Minibinder mutations against a bacterial SiaC family protein

This site on a bacterial SiaC family regulatory phosphoprotein domain-containing protein presents nonpolar and charged surface side by side. Methionine and phenylalanine side chains lie beside a strip of glutamates and aspartates, with polar loops nearby. A binder has to cover this surface while compensating any polar groups it takes out of water.

Target sequence: MDRLQLPQTERSPLVDFDFDRQQLRLEGESYPEDAAAFFGPLIAALDRYLERLRAEPPASALIVDLRLAYFNSSSAKAFMNIFQRLEAAARDGIEVRVNWHYQTDDETMMEFGEDFREDFQAARFELCVFD

Starting minibinder, 84 residues: RKEFNLRAALDALRAAPPGSRAARQLAQEIARIIFFAENDPERFPLSPENKGLLGEVIEELERRGFFRDDPAFYEMLERQRARA

Predicted complex (target, then binder):
């Protein structure tokens, strides 16, 4: 599948879905004016990709990195939808690792990560502190 | 399961200086609690006592100008308030 790259804008995160390398990345701030218009195509691409992985399960992990400095509720809902898909893929036998990056003094972002982590049983969800 | 003291958070928010980091952190904590109550209620239920406070929460957050970039958040607050 073709690599899906969107640059960071004032209201939307950097997106880098490198499907051939099994590396998906979201970074920055997320409060798009129309979250469905922004995230819908990303989630659709993720769905197609995960079906390919189910058909031909890879030997190596799918790595997903989120390093978000801020996001609104509609973005948080999109992240939850993405996470549900990743957990479902992991339940189907795909090795999935999700890294939630938060800055040392950002207790709110850490606590969001802790709460999102409660939704994962099969996929590995890790809280990754940085300075 | 986590229990969040929304009364204490609201009282602290009311007392926090306008524009302070403390006010922003309290507002963000409230937002997190409401988000998970709406989207994962089995794991993160909102107690009847906390639901009773949501009218005051809406008023205080609006008065301070929080979440103007997130109208969906206020819609979630109203849905949680209405679900008694």
């Amino acid at each position: 599948m073709d690599r899906l790259q969107l640059p960071q804008t004032e209201r939307s995160p950097l997106v880098d879905f490198d499907f051939d390398r099994q590396q998906l990345r979201l970074e920055g701030e997320s409060y798009p004016e129309d979250a469905a218009a922004f995230f819908g195509p990303l989630i659709a691409a993720l769905d197609r990709y995960l079906e390919r992985l189910r058909a031909e399960p890879p030997a190596s992990a799918l790595i997903v990195d989120l390093r978000l400095a801020y996001f609104n509720s509609s973005s948080a809902k999109a992240f939850m939808n993405i996470f549900q898909r990743l957990e479902a893929a992991a339940r189907d036998g795909i090795e999935v690792r999700v890294n939630w990056h938060y800055q040392t003094d950002d207790e709110t972002m850490m606590e969001f990560g802790e709460d999102f982590r409660e939704d994962f049983q099969a996929a590995r969800f890790e809280l990754c502190v940085f300075d | 399961r986590k229990e969040f003291n929304l009364r204490a958070a609201l009282d602290a928010l009311r007392a926090a200086p306008p524009g302070s980091r403390a006010a922003r952190q309290l507002a963000q904590e409230i937002a997190r609690i409401i988000f998970f109550a709406e989207n994962d209620p089995e794991r993160f239920p909102l107690s009847p006592e906390n639901k009773g406070l949501l009218g005051e929460v809406i008023e205080e957050l609006e008065r301070r100008g929080f979440f103007r970039d997130d109208p969906a958040f206020y819609e979630m607050l109203e849905r949680q308030r209405a679900r008694a």

All structures and outcomes here are computed, and none comes from a measurement. Each mutant is made from the incumbent, the best design so far, and compared with it. Mutations carry forward only when a mutant becomes the incumbent.

1. R32L with F44Y makes predicted binding much weaker. Arg32, on binder helix 2, lies against target Phe112 and forms salt bridges with Glu111 and Asp115. Leucine finds target Phe71, Ser73 and Phe112 but cannot pair with the acids. In the binder loop, Tyr44 keeps the contact with target Asp115 and loses Glu118. The missing charge is a plausible cause, though neither mutation is tested alone.

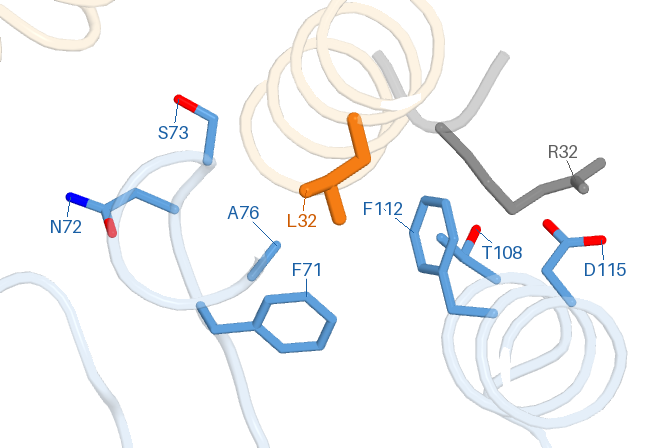
R32L near target Phe71, Phe112 and Asp115, with the old side chain gray, the new one orange and target residues blue. Dashes in these pictures mark polar contacts in a single prediction; a bond that most other predictions lack is treated as absent in the text.

2. With Q28I and F35A, both on helix 2, predicted affinity falls sharply. Binder Gln28 only grazes target Thr108, whereas Phe35 nestles against target Ala76, Lys77, Met80 and Phe116. The model cannot place this mutant reliably. Removing the ring probably leaves nonpolar surface uncovered, but Ile28 may contribute.

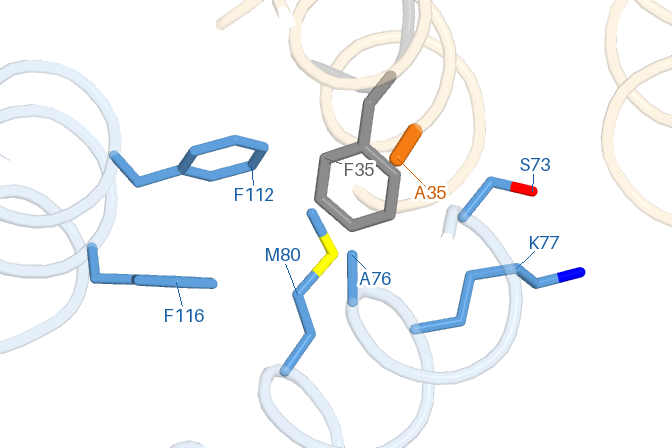
F35A beside target Ala76, Lys77, Met80 and Phe116.

3. The mutant with E29D and R32Y is far less likely to bind, by the model. In the incumbent's helix 2, Glu29 sits near the like charge of target Glu111, an acid that Arg32 pairs with. The mutations keep the negative charge and remove the positive one, which may leave repulsion unbalanced. No dependable bound structure emerges to check this.

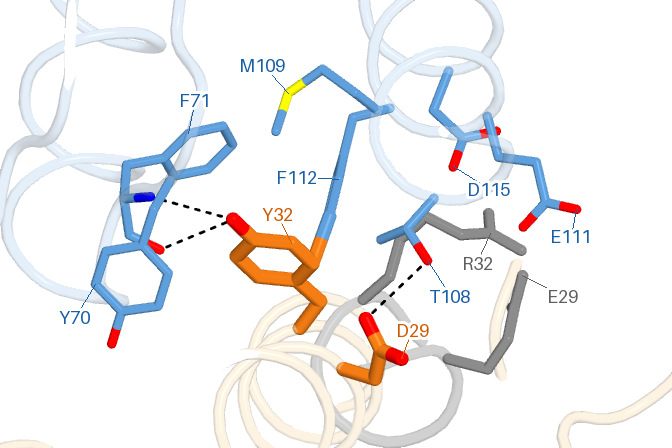
R32Y and E29D with target Thr108, Glu111, Phe112 and Asp115.

4. R32V with N39Q is expected to reduce affinity. Binder Val32 touches target Phe71 and Phe112 but forms neither of arginine's salt bridges. Further along helix 2, Asn39 hydrogen-bonds to target Lys77 and rests on Met80; the longer glutamine loses the bond and only brushes Met80. The binder also shifts on the target, so the loss cannot be assigned to one position.

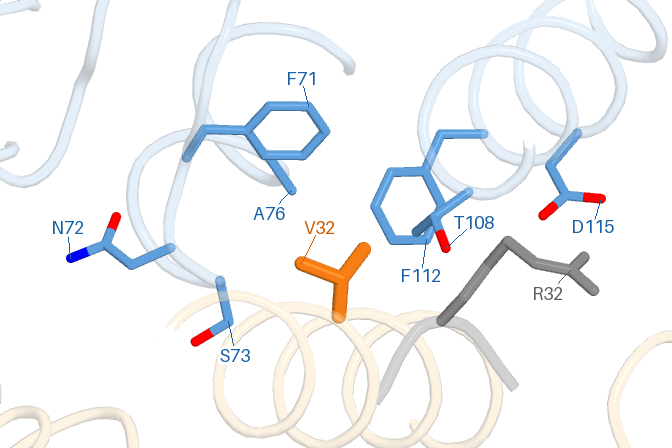
R32V among target Phe71, Ser73, Phe112 and Asp115.

5. K2Y reduces predicted binding. Lys2, in the binder's N-terminal loop, forms a salt bridge with target Asp115, while tyrosine makes no lasting contact. This single mutation suggests that a positive charge beside the acidic strip is useful.

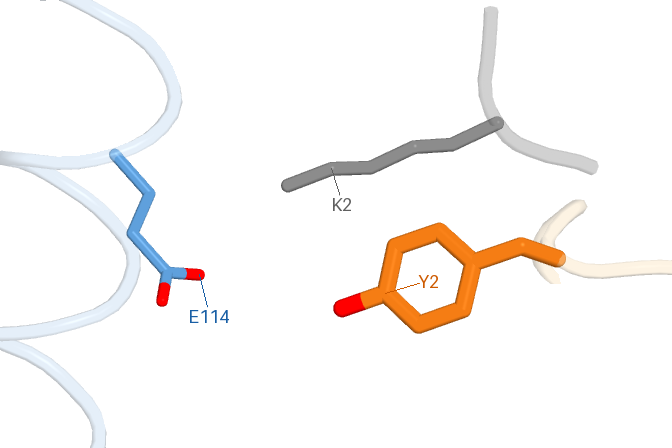
K2Y near target Glu114, with the old binder laid onto the new pose.

6. With L26A and F36W, predicted affinity rises, and this mutant becomes the incumbent. Both sit on helix 2, where neither Leu26 nor Ala26 holds a target contact. Binder Trp36 still covers target Phe112, Asp115 and Phe116, loses Met80, and adds a hydrogen bond to Asp115. An indole offers both a nonpolar face and an NH donor, which plausibly suits this border between aromatic and acidic surface, although L26A may share the credit. Elsewhere, binder Lys2 gains a salt bridge to target Glu118, while binder Arg43 loses its contacts there.

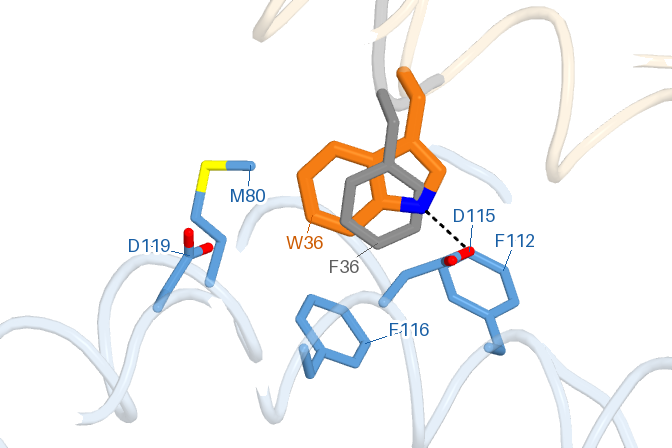
F36W with target Met80, Phe112, Asp115 and Phe116.

7. F35L gives weaker predicted binding. Binder Phe35 now contacts target Ala76, Lys77, Met80 and Phe112, and leucine reaches all but Ala76. Binder Trp36 also loses target Phe112, and binder Asn39 its bond to target Lys77. The smaller, branched side chain seems to fill this space less well than a flat ring.

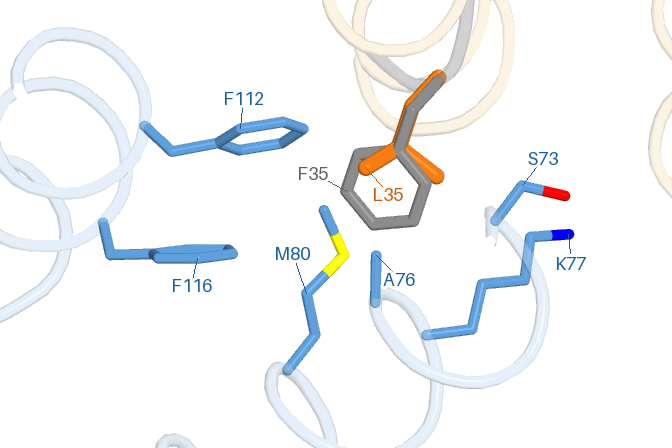
F35L with target Ala76, Lys77, Met80 and Phe112.

8. W36R is expected to reduce affinity greatly. Binder Arg36 touches only target Asp115, giving up tryptophan's hydrogen bond and its packing against target Phe112 and Phe116. Despite the nearby acids, this position appears to need an aromatic surface more than a positive charge.

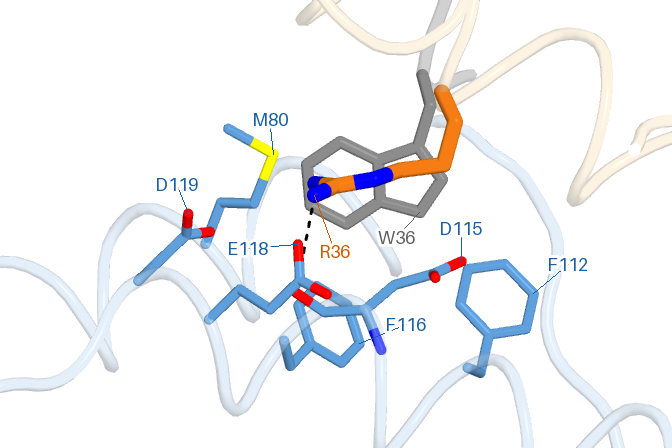
W36R near target Phe112, Asp115, Phe116 and Asp119.

9. R81L makes predicted binding much stronger, and the new incumbent carries it along with L26A and F36W. Position 81 is on binder helix 4, and neither arginine nor leucine makes steady contact with the target. The gains appear in a binder loop: Asp69 meets target Tyr31 and forms a backbone hydrogen bond to Asn72, while Asp70 settles against target Ser73. Leucine might steady the binder's fold and so position this loop, but the contacts do not establish a mechanism.

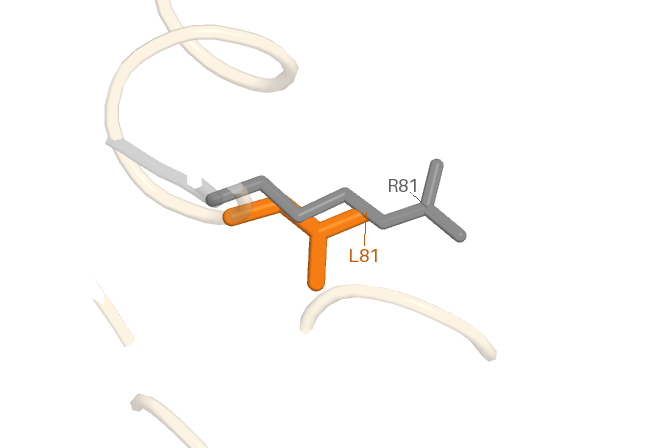
R81L, with no target residue close enough to be drawn.

10. K2R with F44V leaves predicted binding essentially unchanged, so the incumbent stays. Binder Arg2 keeps lysine's salt bridge to target Glu118 but not the one to Asp115. Binder Phe44 by now only skims those acids, and valine has no persistent contact. Binder Arg43 gains a hydrogen bond to the backbone of target Asp115. Keeping the charge at position 2 and having little to lose at 44 may explain the tolerance.

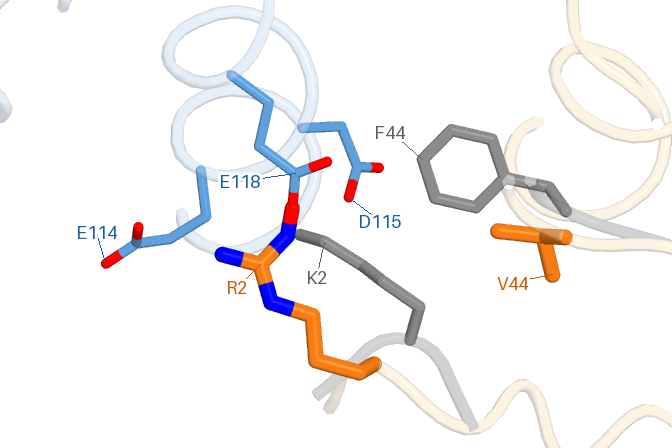
K2R and F44V with target Glu114, Asp115 and Glu118.

11. With R32W and R43V, predicted affinity falls steeply. Binder Trp32 spreads over target Phe71, Phe112 and Phe116 and hydrogen-bonds to Asp115, but arginine's salt bridges are gone, as is the bond from binder Trp36 to Asp115. In the loop, Val43 forfeits salt bridges to target Glu118 and Asp119. New packing apparently cannot make up for removing both charges.

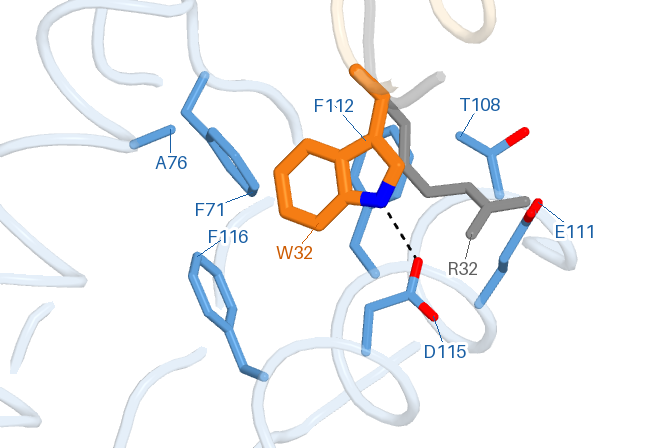
R32W among target Phe71, Glu111, Phe112, Asp115 and Phe116.

12. F35V is much less likely to bind, by the model. Of the target residues under binder Phe35, valine keeps only Met80, and it picks up Ser73. Binder Trp36 and Asn39 lose their hydrogen bonds to target Asp115 and Lys77, respectively. Valine is probably too short for this patch, and its beta branching is also less suited to a helix.

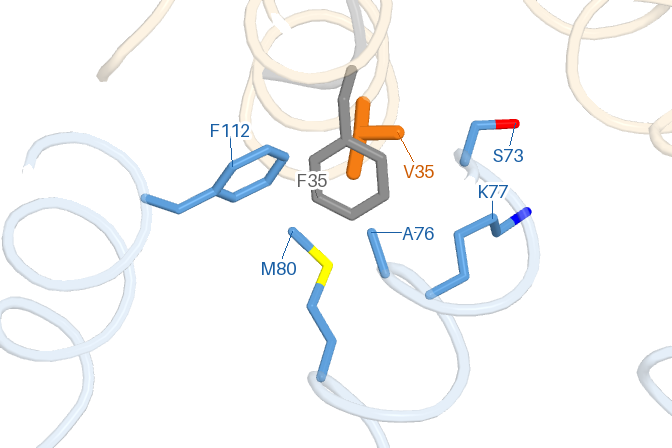
F35V beside target Ser73, Ala76, Lys77 and Met80.

13. K2H with D70T greatly reduces predicted binding. Binder His2, likely neutral, loses lysine's salt bridges to target Asp115 and Glu118. Binder Asp70 fits against target Asn72 and Ser73, hydrogen-bonding to both the backbone and side chain of the serine, whereas threonine makes only glancing contacts. Neighbouring Asp69 also lets go of target Arg11, Tyr31 and Asn72. Either mutation, or both, could drive the loss.

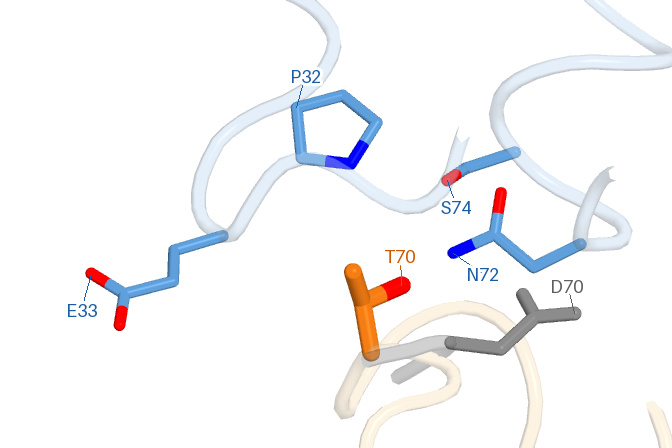
D70T near target Pro32, Glu33, Asn72 and Ser74, with the old binder laid onto the new pose.

14. After R24Q, predicted affinity is about the same, and the mutation is not kept. On helix 2, glutamine preserves arginine's packing against target Tyr70 but drops the salt bridge to target Glu29. That pairing seems to add little, perhaps because water competes for it.

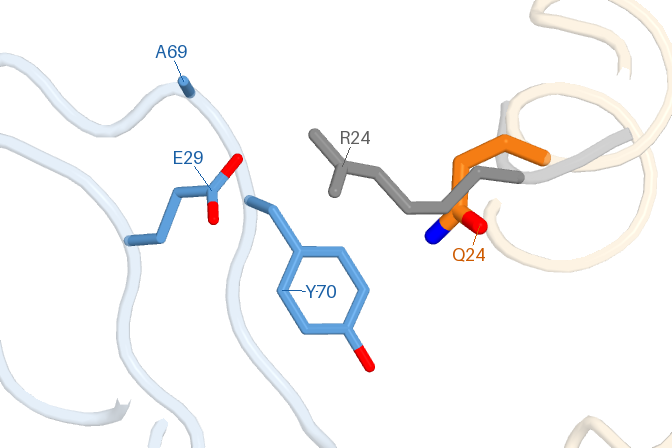
R24Q with target Glu29, Ala69 and Tyr70.

15. Q28G leaves predicted binding about level, and the incumbent stands. Binder Gln28 now lies against target Tyr70 and Thr108 and hydrogen-bonds to the backbone of Phe71. Glycine hardly reaches Thr108, and binder Arg24 loses its contacts too, though binder Ala72 gains one with target Ser74. The contacts do not explain why these losses cost so little.

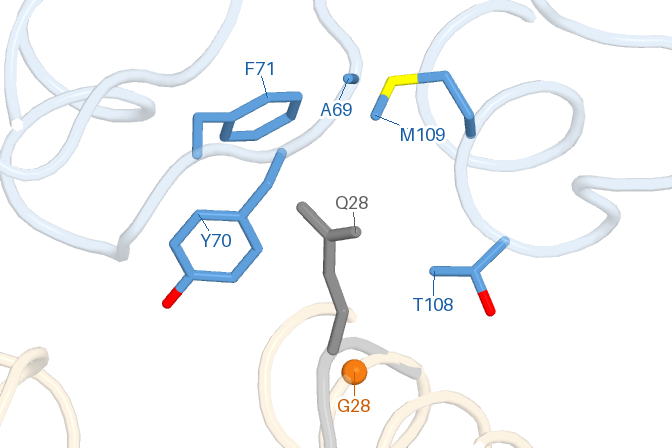
Q28G near target Tyr70, Phe71 and Thr108.

16. D70E makes predicted binding far weaker. Binder Glu70 still touches target Asn72 and finds a hydrogen bond to target Tyr70, but it loses aspartate's hold on Ser73. Since the charge is the same, the extra methylene probably carries the carboxylate past its best position.

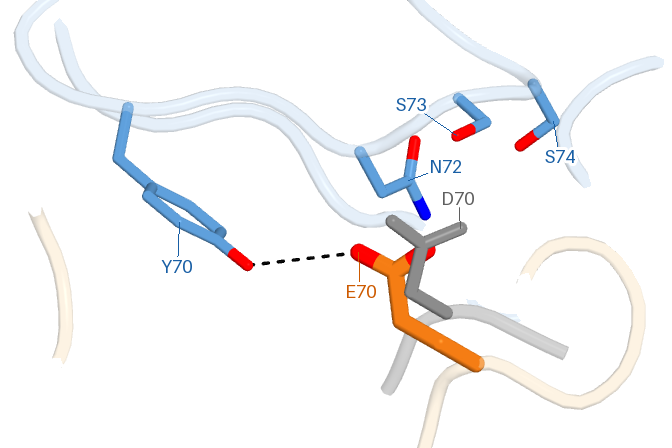
D70E with target Tyr70, Asn72, Ser73 and Ser74.

17. F35D is expected to reduce affinity severely. The model finds no trustworthy arrangement for the complex. Aspartate would put a small, charged group where the binder's ring covers target Ala76, Met80 and Phe112, likely losing packing and paying to shed water.

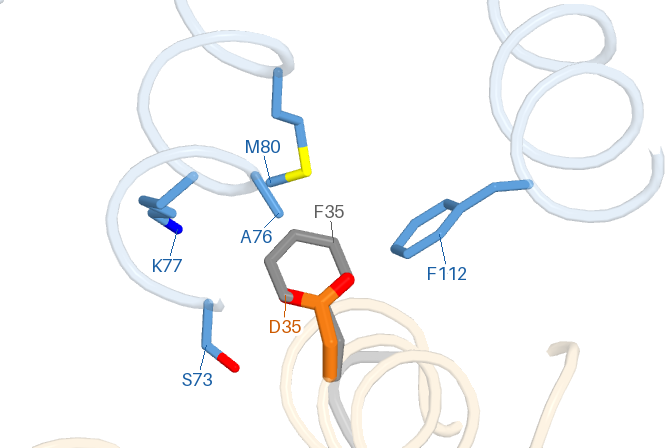
F35D near target Ala76, Lys77, Met80 and Phe112, with the mutant laid onto the earlier design's pose.

18. F35W with W36F swaps the neighbouring rings, and predicted affinity falls a long way. Binder Trp35 keeps target Ala76 and Met80 but trades Lys77 and Phe112 for Ser73 and Phe116. Binder Phe36 cannot donate the hydrogen bond to target Asp115, and binder Asn39 loses target Lys77 and Met80. The placement of each ring appears to matter, although the two effects are not separated.

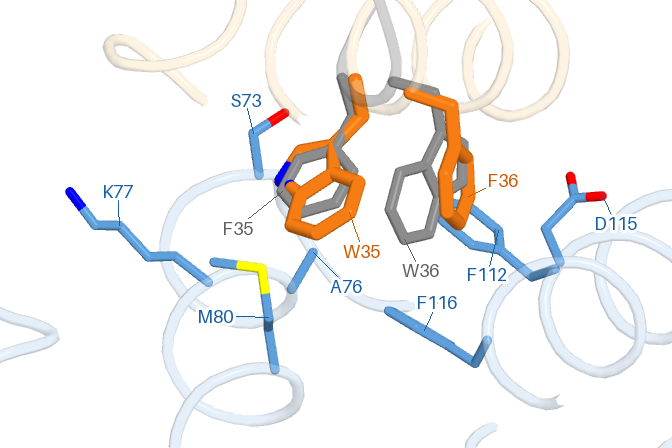
F35W and W36F among target Lys77, Met80, Phe112, Asp115 and Phe116.

The best design overall is mutant 9, carrying L26A, F36W and R81L. Its predicted binding is much stronger than that of the start, and its interface is modelled with confidence.

Final sequence: RKEFNLRAALDALRAAPPGSRAARQAAQEIARIIFWAENDPERFPLSPENKGLLGEVIEELERRGFFRDDPAFYEMLERQLARA

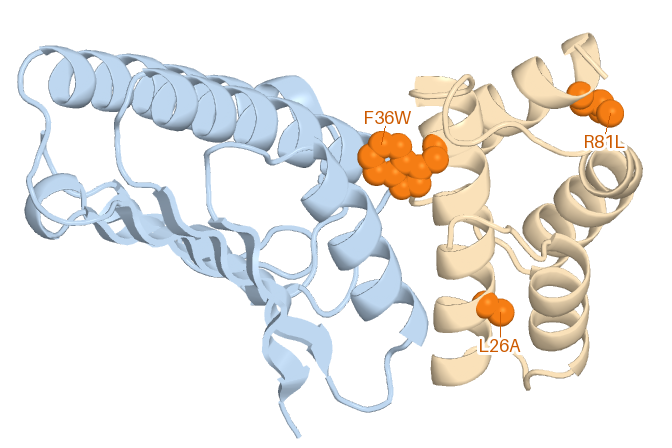
The whole final complex, with the target pale blue, the binder pale orange and side chains that differ from the start as orange spheres.

The predictions favor an aromatic centre on binder helix 2: phenylalanine at 35 over target Ala76, Lys77, Met80 and Phe112, and tryptophan at 36, where it can both pack and hydrogen-bond to target Asp115. Beside them, binder Asn39 bonds to target Lys77. The favored designs also face the acidic strip with positive side chains at binder positions 2, 32 and 43, although only position 2 is tested alone.

Away from that helix, the predictions favor aspartate at binder position 70, short enough to bond with target Ser73, and leucine over arginine at 81, outside the interface. Binder positions 24, 28 and 44 tolerate at least some change. The changes to avoid, by the model, are a smaller or charged residue at 35, arginine at 36, swapping the two rings, lengthening Asp70, and removing the positive charges that meet the target's acidic helix.